# Design review: a minibinder for a Veillonella DUF600 family protein

The starting design is a 76-residue minibinder. Its first strand pairs with a target strand, its first helix leans against a target helix, and its third helix adds a hydrophobic contact. All structures and binding outcomes here are computational estimates, and none has been measured.

Target sequence, possibly a single domain: MKNVLKNIFRKTKKEIDSSEVDNTAQEDLLNKESLDVDMEAWHTHTNDLIKQSATVLYQMIDSEDWDVMLLHGVPTEESVDCRFYYINLEGTVYSGQLLSNPGINLDNYIEGTMDMAQCIRALYMHFKSGKMQTPSSITITVTNEGKVEVNLGYDEGISDTNSYFEAYEINKFTHLIK

Starting binder: MKKLKSISFRFKFKNFEKAKESFEKFLEALDKGDYDEIKNLKEEGYFIPYLPYDGEEEELKFLEELREIIKKIRKK

Folding the sequences together gives this model.
Amino acid sequence: MKNVLKNIFRKTKKEIDSSEVDNTAQEDLLNKESLDVDMEAWHTHTNDLIKQSATVLYQMIDSEDWDVMLLHGVPTEESVDCRFYYINLEGTVYSGQLLSNPGINLDNYIEGTMDMAQCIRALYMHFKSGKMQTPSSITITVTNEGKVEVNLGYDEGISDTNSYFEAYEINKFTHLIK
Amino acid sequence: MKKLKSISFRFKFKNFEKAKESFEKFLEALDKGDYDEIKNLKEEGYFIPYLPYDGEEEELKFLEELREIIKKIRKK
């Protein structure tokens, strides 16, 4: 992990400290009756996992021509499915699942793919430990300005992975004007 | 938006070390063109590649195309 990770950690930490992270999961925790979860430690660990996830996602792209990066994970008790994407400065969407796309960091592809799955797993287990409603999807979004967002999805059962991701991609990226 | 040729992966966390090993074996098998090993890894279920096609014949054709892309990229 080189100077790029150091820069991401610096940016991510600063943005997380001042950012408007979607905290739906934290609000649900606060509505629960007394829990054995240490709220300050739980919050600190949440932020650490988010920063780690953003770092791993950043390492999957070796282009400077990017505006937004996304990691979309679909965790269950037993498995994780992940896909990642970036949007360049012209608004073009590149899927990380299409290995011929420019800017995909092929040198890190094997390790980074496994690390992304592990990051989503860790977030899933962390939210579950807070006795929250278990998310069916977790999205990490990193902007060129260093902002990191986390969005949790609560869909009814996901029965077919390819159909789910195709619908997700259409819904998520059709808002970008051609 | 029409989906282009793509691949994605499921990792099973019941035995994540085996899932990682299977992913590495999958990529090695692609590089060698060992499609029987790819089929075996898929059947073991620790690591599941998702391909854009249904049916065994179309899946094999896609894997051959994917292998050529990976060979070009890895040899650069």

Each step makes substitutions in the incumbent, the best design so far, and is judged against it.

## Step 1: F9R and F13L

Binder F9, in the first strand, only grazes the target around V80 and Y109. Binder F13, in the following loop, shares a backbone hydrogen bond with target E78 and rests against S79, V80, A117, Q118 and R121.

Following both substitutions, predicted binding is severely impaired, and no reliable pose emerges. A charge in a partly nonpolar site may be costly, but so may the smaller leucine.

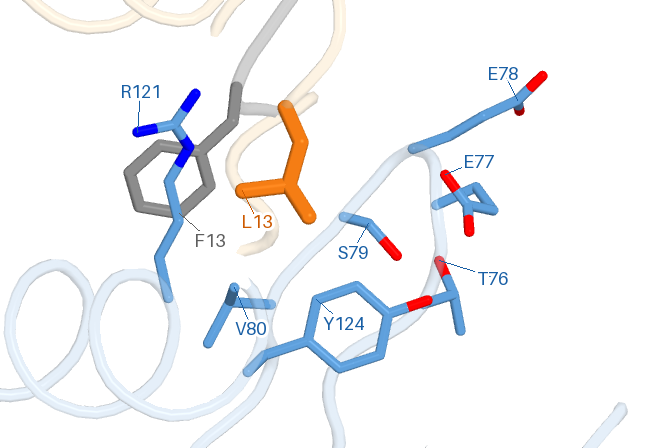
F13L near target E78, V80 and R121, with the old side chain gray, the new one orange and target residues blue. Here and below, any dashes link polar atoms that lie close in one sampled model; the text goes by what most predictions agree on, which may be fewer bonds.

## Step 2: I7S

Binder I7, just before the first strand, makes a backbone hydrogen bond with target Q97.

The variant loses predicted affinity and cannot be placed with confidence. Serine could make the same bond, so the contacts do not explain this. Isoleucine's bulk may help shape the loop.

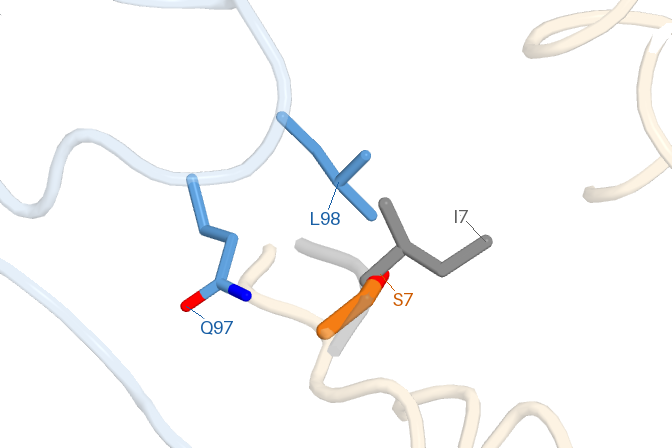
I7S beside target Q97 and L98.

## Step 3: F16H and I73V

Binder F16, in the first helix, lies against target Q118. Binder I73, in the third, meets target L99 and L106.

Predicted affinity goes down, and the pose is uncertain. Both substitutions remove nonpolar surface, so either could be responsible.

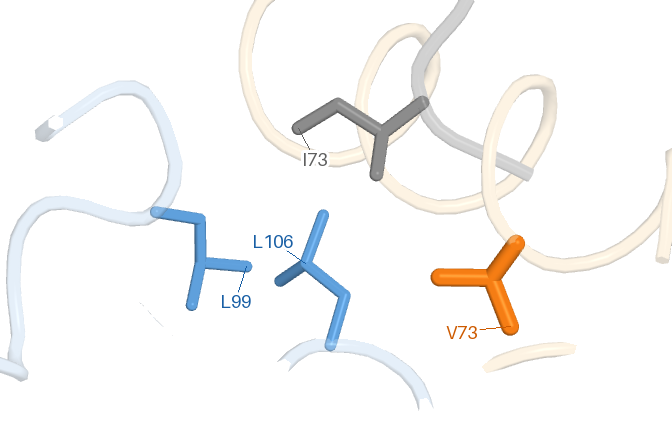
I73V near target L99 and L106, with the variant laid onto the earlier design's pose.

## Step 4: S8Y and F13H

Binder S8, in the first strand, hydrogen-bonds to target R83, while binder F13 sits between target V80 and R121.

For this pair, computed binding is lower, with no dependable pose. Tyrosine may crowd the strand, or histidine may be too polar for its site.

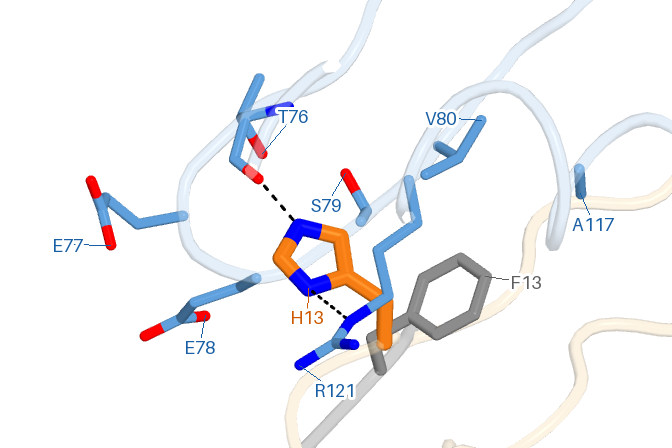
F13H among target E78, V80, A117 and R121.

## Step 5: K3M and I7Q

Binder K3, in the N-terminal loop, touches target E166, and binder I7 bonds to the backbone of target Q97.

Carrying these substitutions, the binder is predicted to bind worse than the incumbent, and its placement is unresolved. This echoes I7S and hints that position 7 dislikes polar side chains, though K3M may contribute.

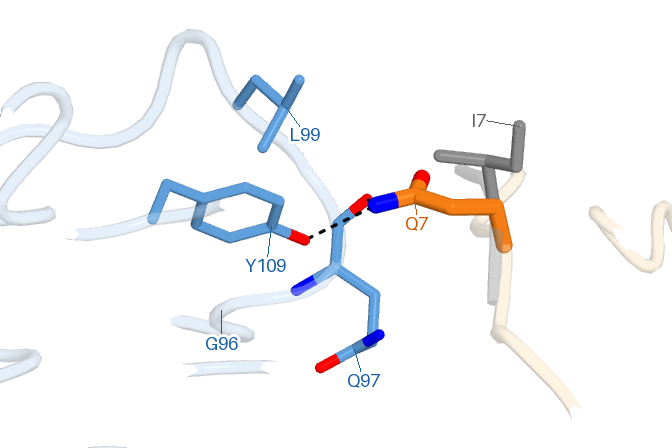
I7Q near target Q97, L99 and Y109.

## Step 6: R10K and F11Q

In the first strand, binder R10 forms a salt bridge with target D81 and a hydrogen bond with T161. Binder F11 pairs with the backbone of target V80 and presses against T113, M114 and A117.

With both replaced, the binder plausibly binds worse in the model, which finds no convincing pose. Lysine keeps the charge but offers fewer hydrogen bonds, and glutamine puts a polar group on a largely nonpolar patch. Their effects cannot be separated.

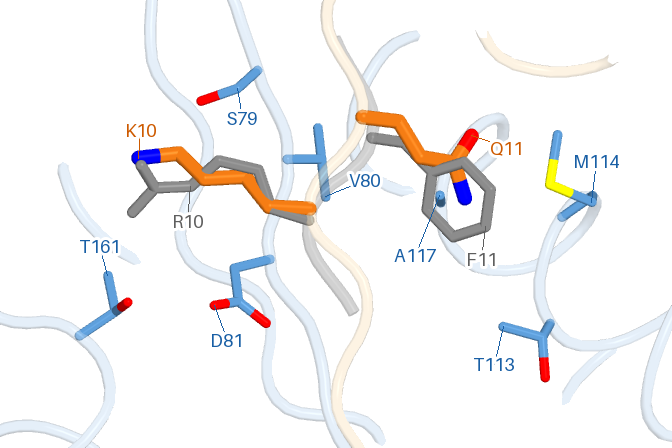
F11Q and R10K near target V80, D81, M114 and T161.

## Step 7: F9E and R10N

Binder F9 has only glancing contacts, while binder R10 holds target D81 and T161.

The complex shows greatly impaired predicted binding and no trustworthy pose. Asparagine cannot form the salt bridge, and glutamate may bring an unpaired charge into the interface. Either could hurt.

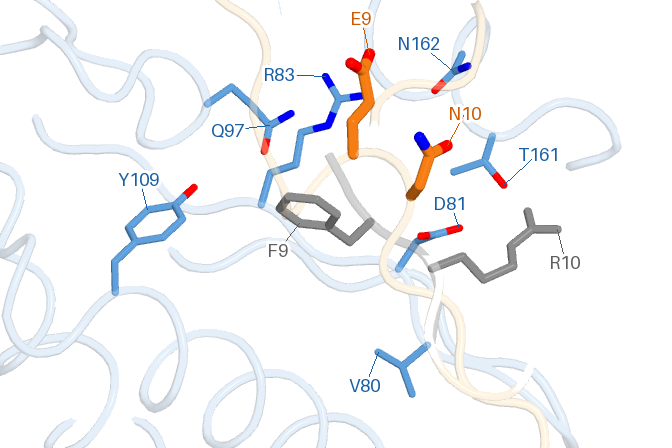
F9E and R10N near target D81, R83, Y109 and T161.

## Step 8: F9Y

This substitution adds a hydroxyl to binder F9, whose ring lies loosely near target Y109 and T113.

The variant gains predicted affinity and becomes the incumbent. Binder Y9 hydrogen-bonds to target Y109 and settles against T113. Keeping the ring while adding a polar anchor probably suits this site better than the charged residues tried earlier.

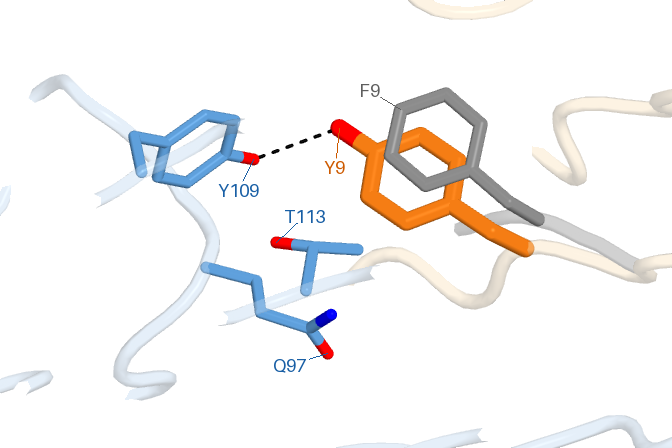
F9Y beside target Q97, Y109 and T113.

## Step 9: F13M and E24N

Binder F13 spans target S79, V80 and the helix around R121. Binder E24, in the first helix, just brushes target I110.

Predicted affinity goes up, and both substitutions carry forward. Binder M13 keeps the backbone bond to target E78, gains a backbone hydrogen bond to R121, and reaches P75, E77 and Y124. Binder N24 meets target M114, and binder F16 now also touches target A117 and R121.

Flexible, unbranched methionine may fit where leucine and histidine do not, and removing a charge near target I110 may help too. Neither substitution is tested alone.

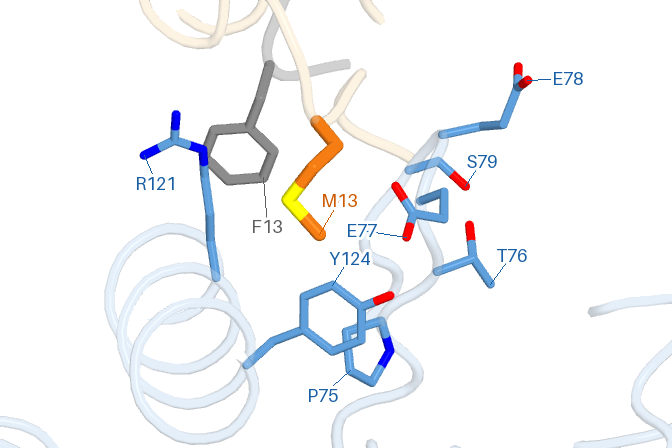
F13M among target P75, E77, E78, R121 and Y124.

## Step 10: K3A and S8T

In the incumbent, binder K3 forms a salt bridge with target E166, and binder S8 hydrogen-bonds to target R83.

For this pair, computed binding is higher, making it the new incumbent. Binder A3 still touches target E166, without the salt bridge. Binder T8 keeps the bond to target R83 and adds contact with D81, T161 and F165, while binder S6 gains hydrogen bonds to target R83 and S95. Threonine's extra methyl and preference for strands offer a likely explanation, though K3A may share the credit.

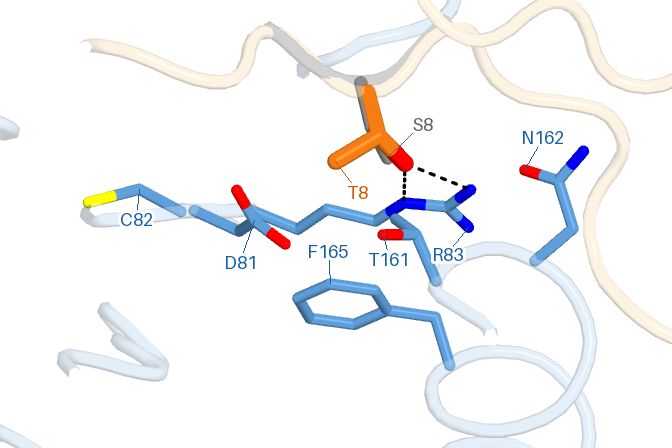
S8T among target D81, R83, T161 and F165.

## Step 11: S6Y and L51K

Both positions lie in loops. Binder S6 bonds to target R83 and S95 and touches Q97. The backbone of binder L51 bonds to target N162.

This variant is predicted to bind far worse than the incumbent. Binder K51 gains a salt bridge with target E166, but binder Y6 has no lasting contact, and binder T8 loses target D81, R83 and T161. Tyrosine may be too large here, and the new salt bridge does not make up for the losses.

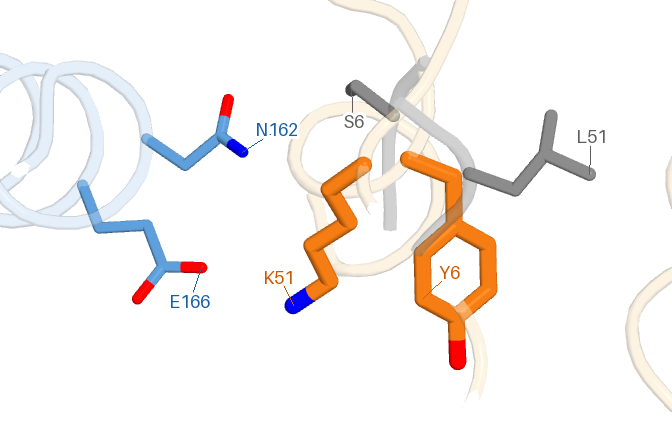
S6Y and L51K, with target N162 and E166 drawn and the old binder laid onto the new pose.

## Step 12: A3K and I69V

Binder A3 touches target E166. Binder I69, in the third helix, rests on target L99 and S100.

With these substitutions in place, the modelled binder plausibly binds worse. The restored lysine finds no stable partner, and binder V69 keeps target L99 but loses S100. Binder I73 also loses target Y109, suggesting that the helix sits less snugly, though neither substitution is isolated.

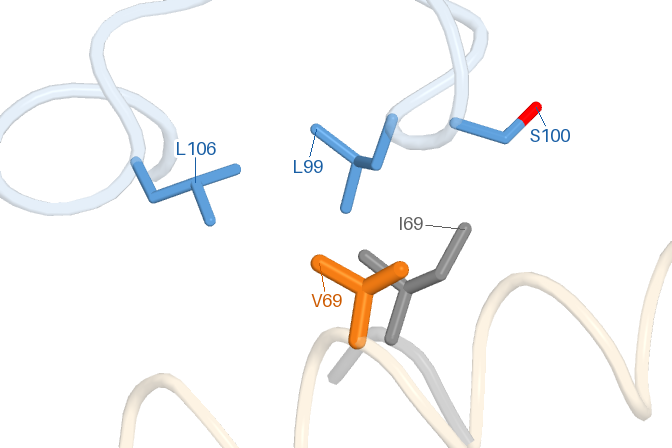
I69V near target L99, S100 and L106.

## Step 13: Y50R

Binder Y50, in the second strand, lies against target T161.

Following Y50R, predicted binding is impaired. Arginine only skims target D160, T161 and N162, forming no salt bridge despite the nearby acid. Farther away, binder M13 loses some contacts with target E77, E78 and R121. The flat ring probably offers a steadier surface than a flexible charged chain.

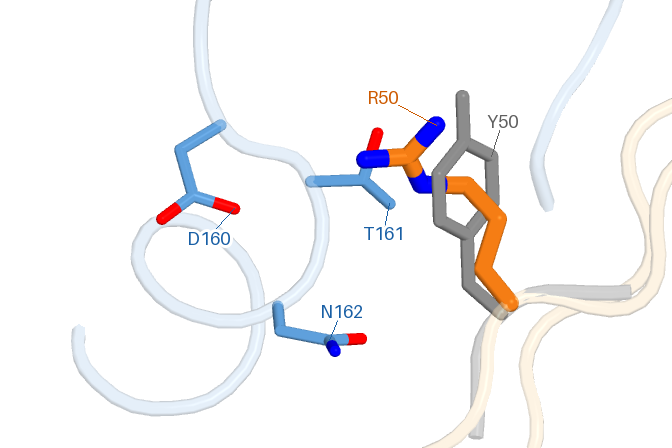
Y50R beside target D160, T161 and N162.

## Step 14: F23L and K42M

Binder F23, in the first helix, covers target I110, T113 and M114. Binder K42, in the second, has no persistent target contact.

The variant loses much of its predicted affinity. Binder L23 keeps target I110 and M114 but misses T113, and binder M42 stays off the interface. Poorer filling at position 23 is the likelier cause, although K42M could affect the fold.

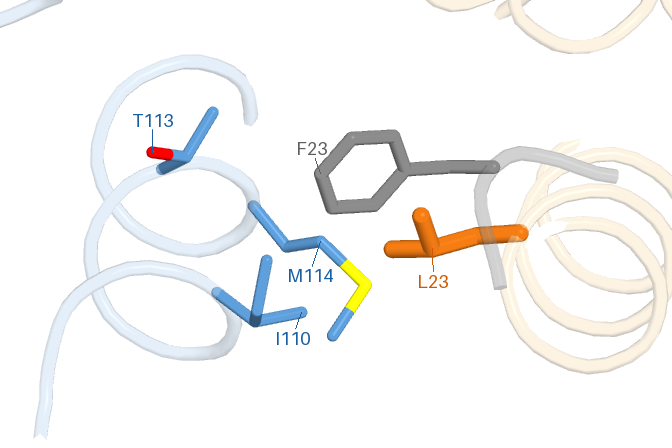
F23L against target I110, T113 and M114.

## Step 15: F23N

Here binder F23 is replaced alone, at its contact with target I110, T113 and M114.

Predicted affinity drops sharply, and no credible pose remains. Small, polar asparagine presumably cannot cover this patch. Together with the leucine variant, this suggests that the site needs both bulk and hydrophobicity.

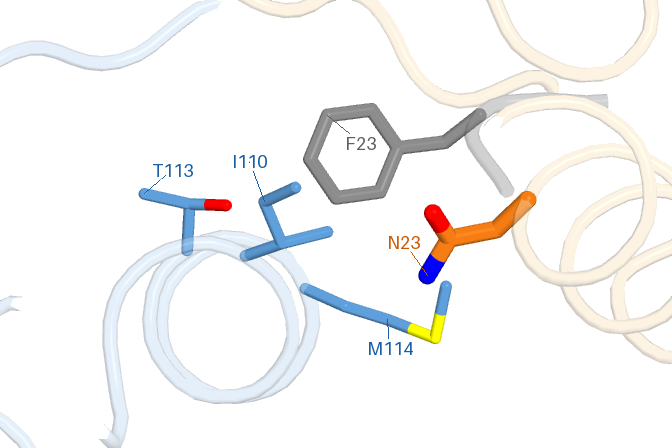
F23N near target I110, T113 and M114.

## What the target wants

The best design comes from step 10 and carries K3A, S8T, F9Y, F13M and E24N. It is predicted to bind far better than the start, with a confidently modelled interface.

Final binder: MKALKSITYRFKMKNFEKAKESFNKFLEALDKGDYDEIKNLKEEGYFIPYLPYDGEEEELKFLEELREIIKKIRKK

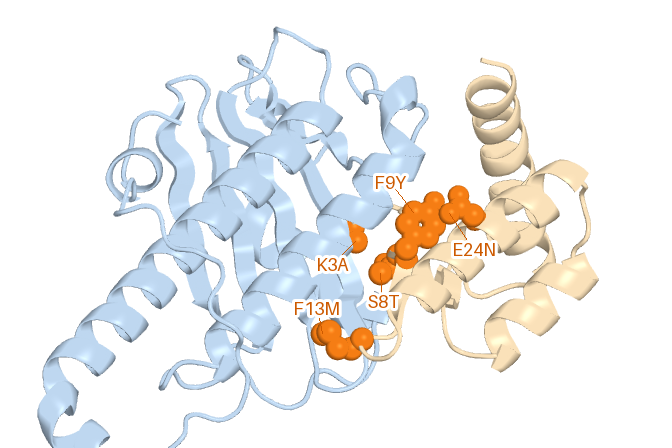
The final complex, with the target pale blue, the binder pale orange and side chains that differ from the start as orange spheres.

The predictions favor a binder strand paired with the target backbone around E78 and V80. Leading into and along it, they favor small polar S6 and T8 near target R83, hydrophobic I7, Y9 bonding to target Y109, and R10 bridging to target D81. Just beyond it, flexible M13 reaches toward target R121 and Y124.

They also favor aromatic F11 and F23 on the target helix around T113 and M114, with neutral N24 alongside. Binder F16 covers target A117 to R121, binder Y50 meets target T161, and binder I69 and I73 cover the patch around target L99 and L106.

The clearest things to avoid, each tested alone, are serine at binder position 7, asparagine at 23 and arginine at 50. Paired substitutions argue more tentatively against charge at 9, bulk at 6 or 8, replacing R10 or F11, and trimming the hydrophobic side chains of the helices.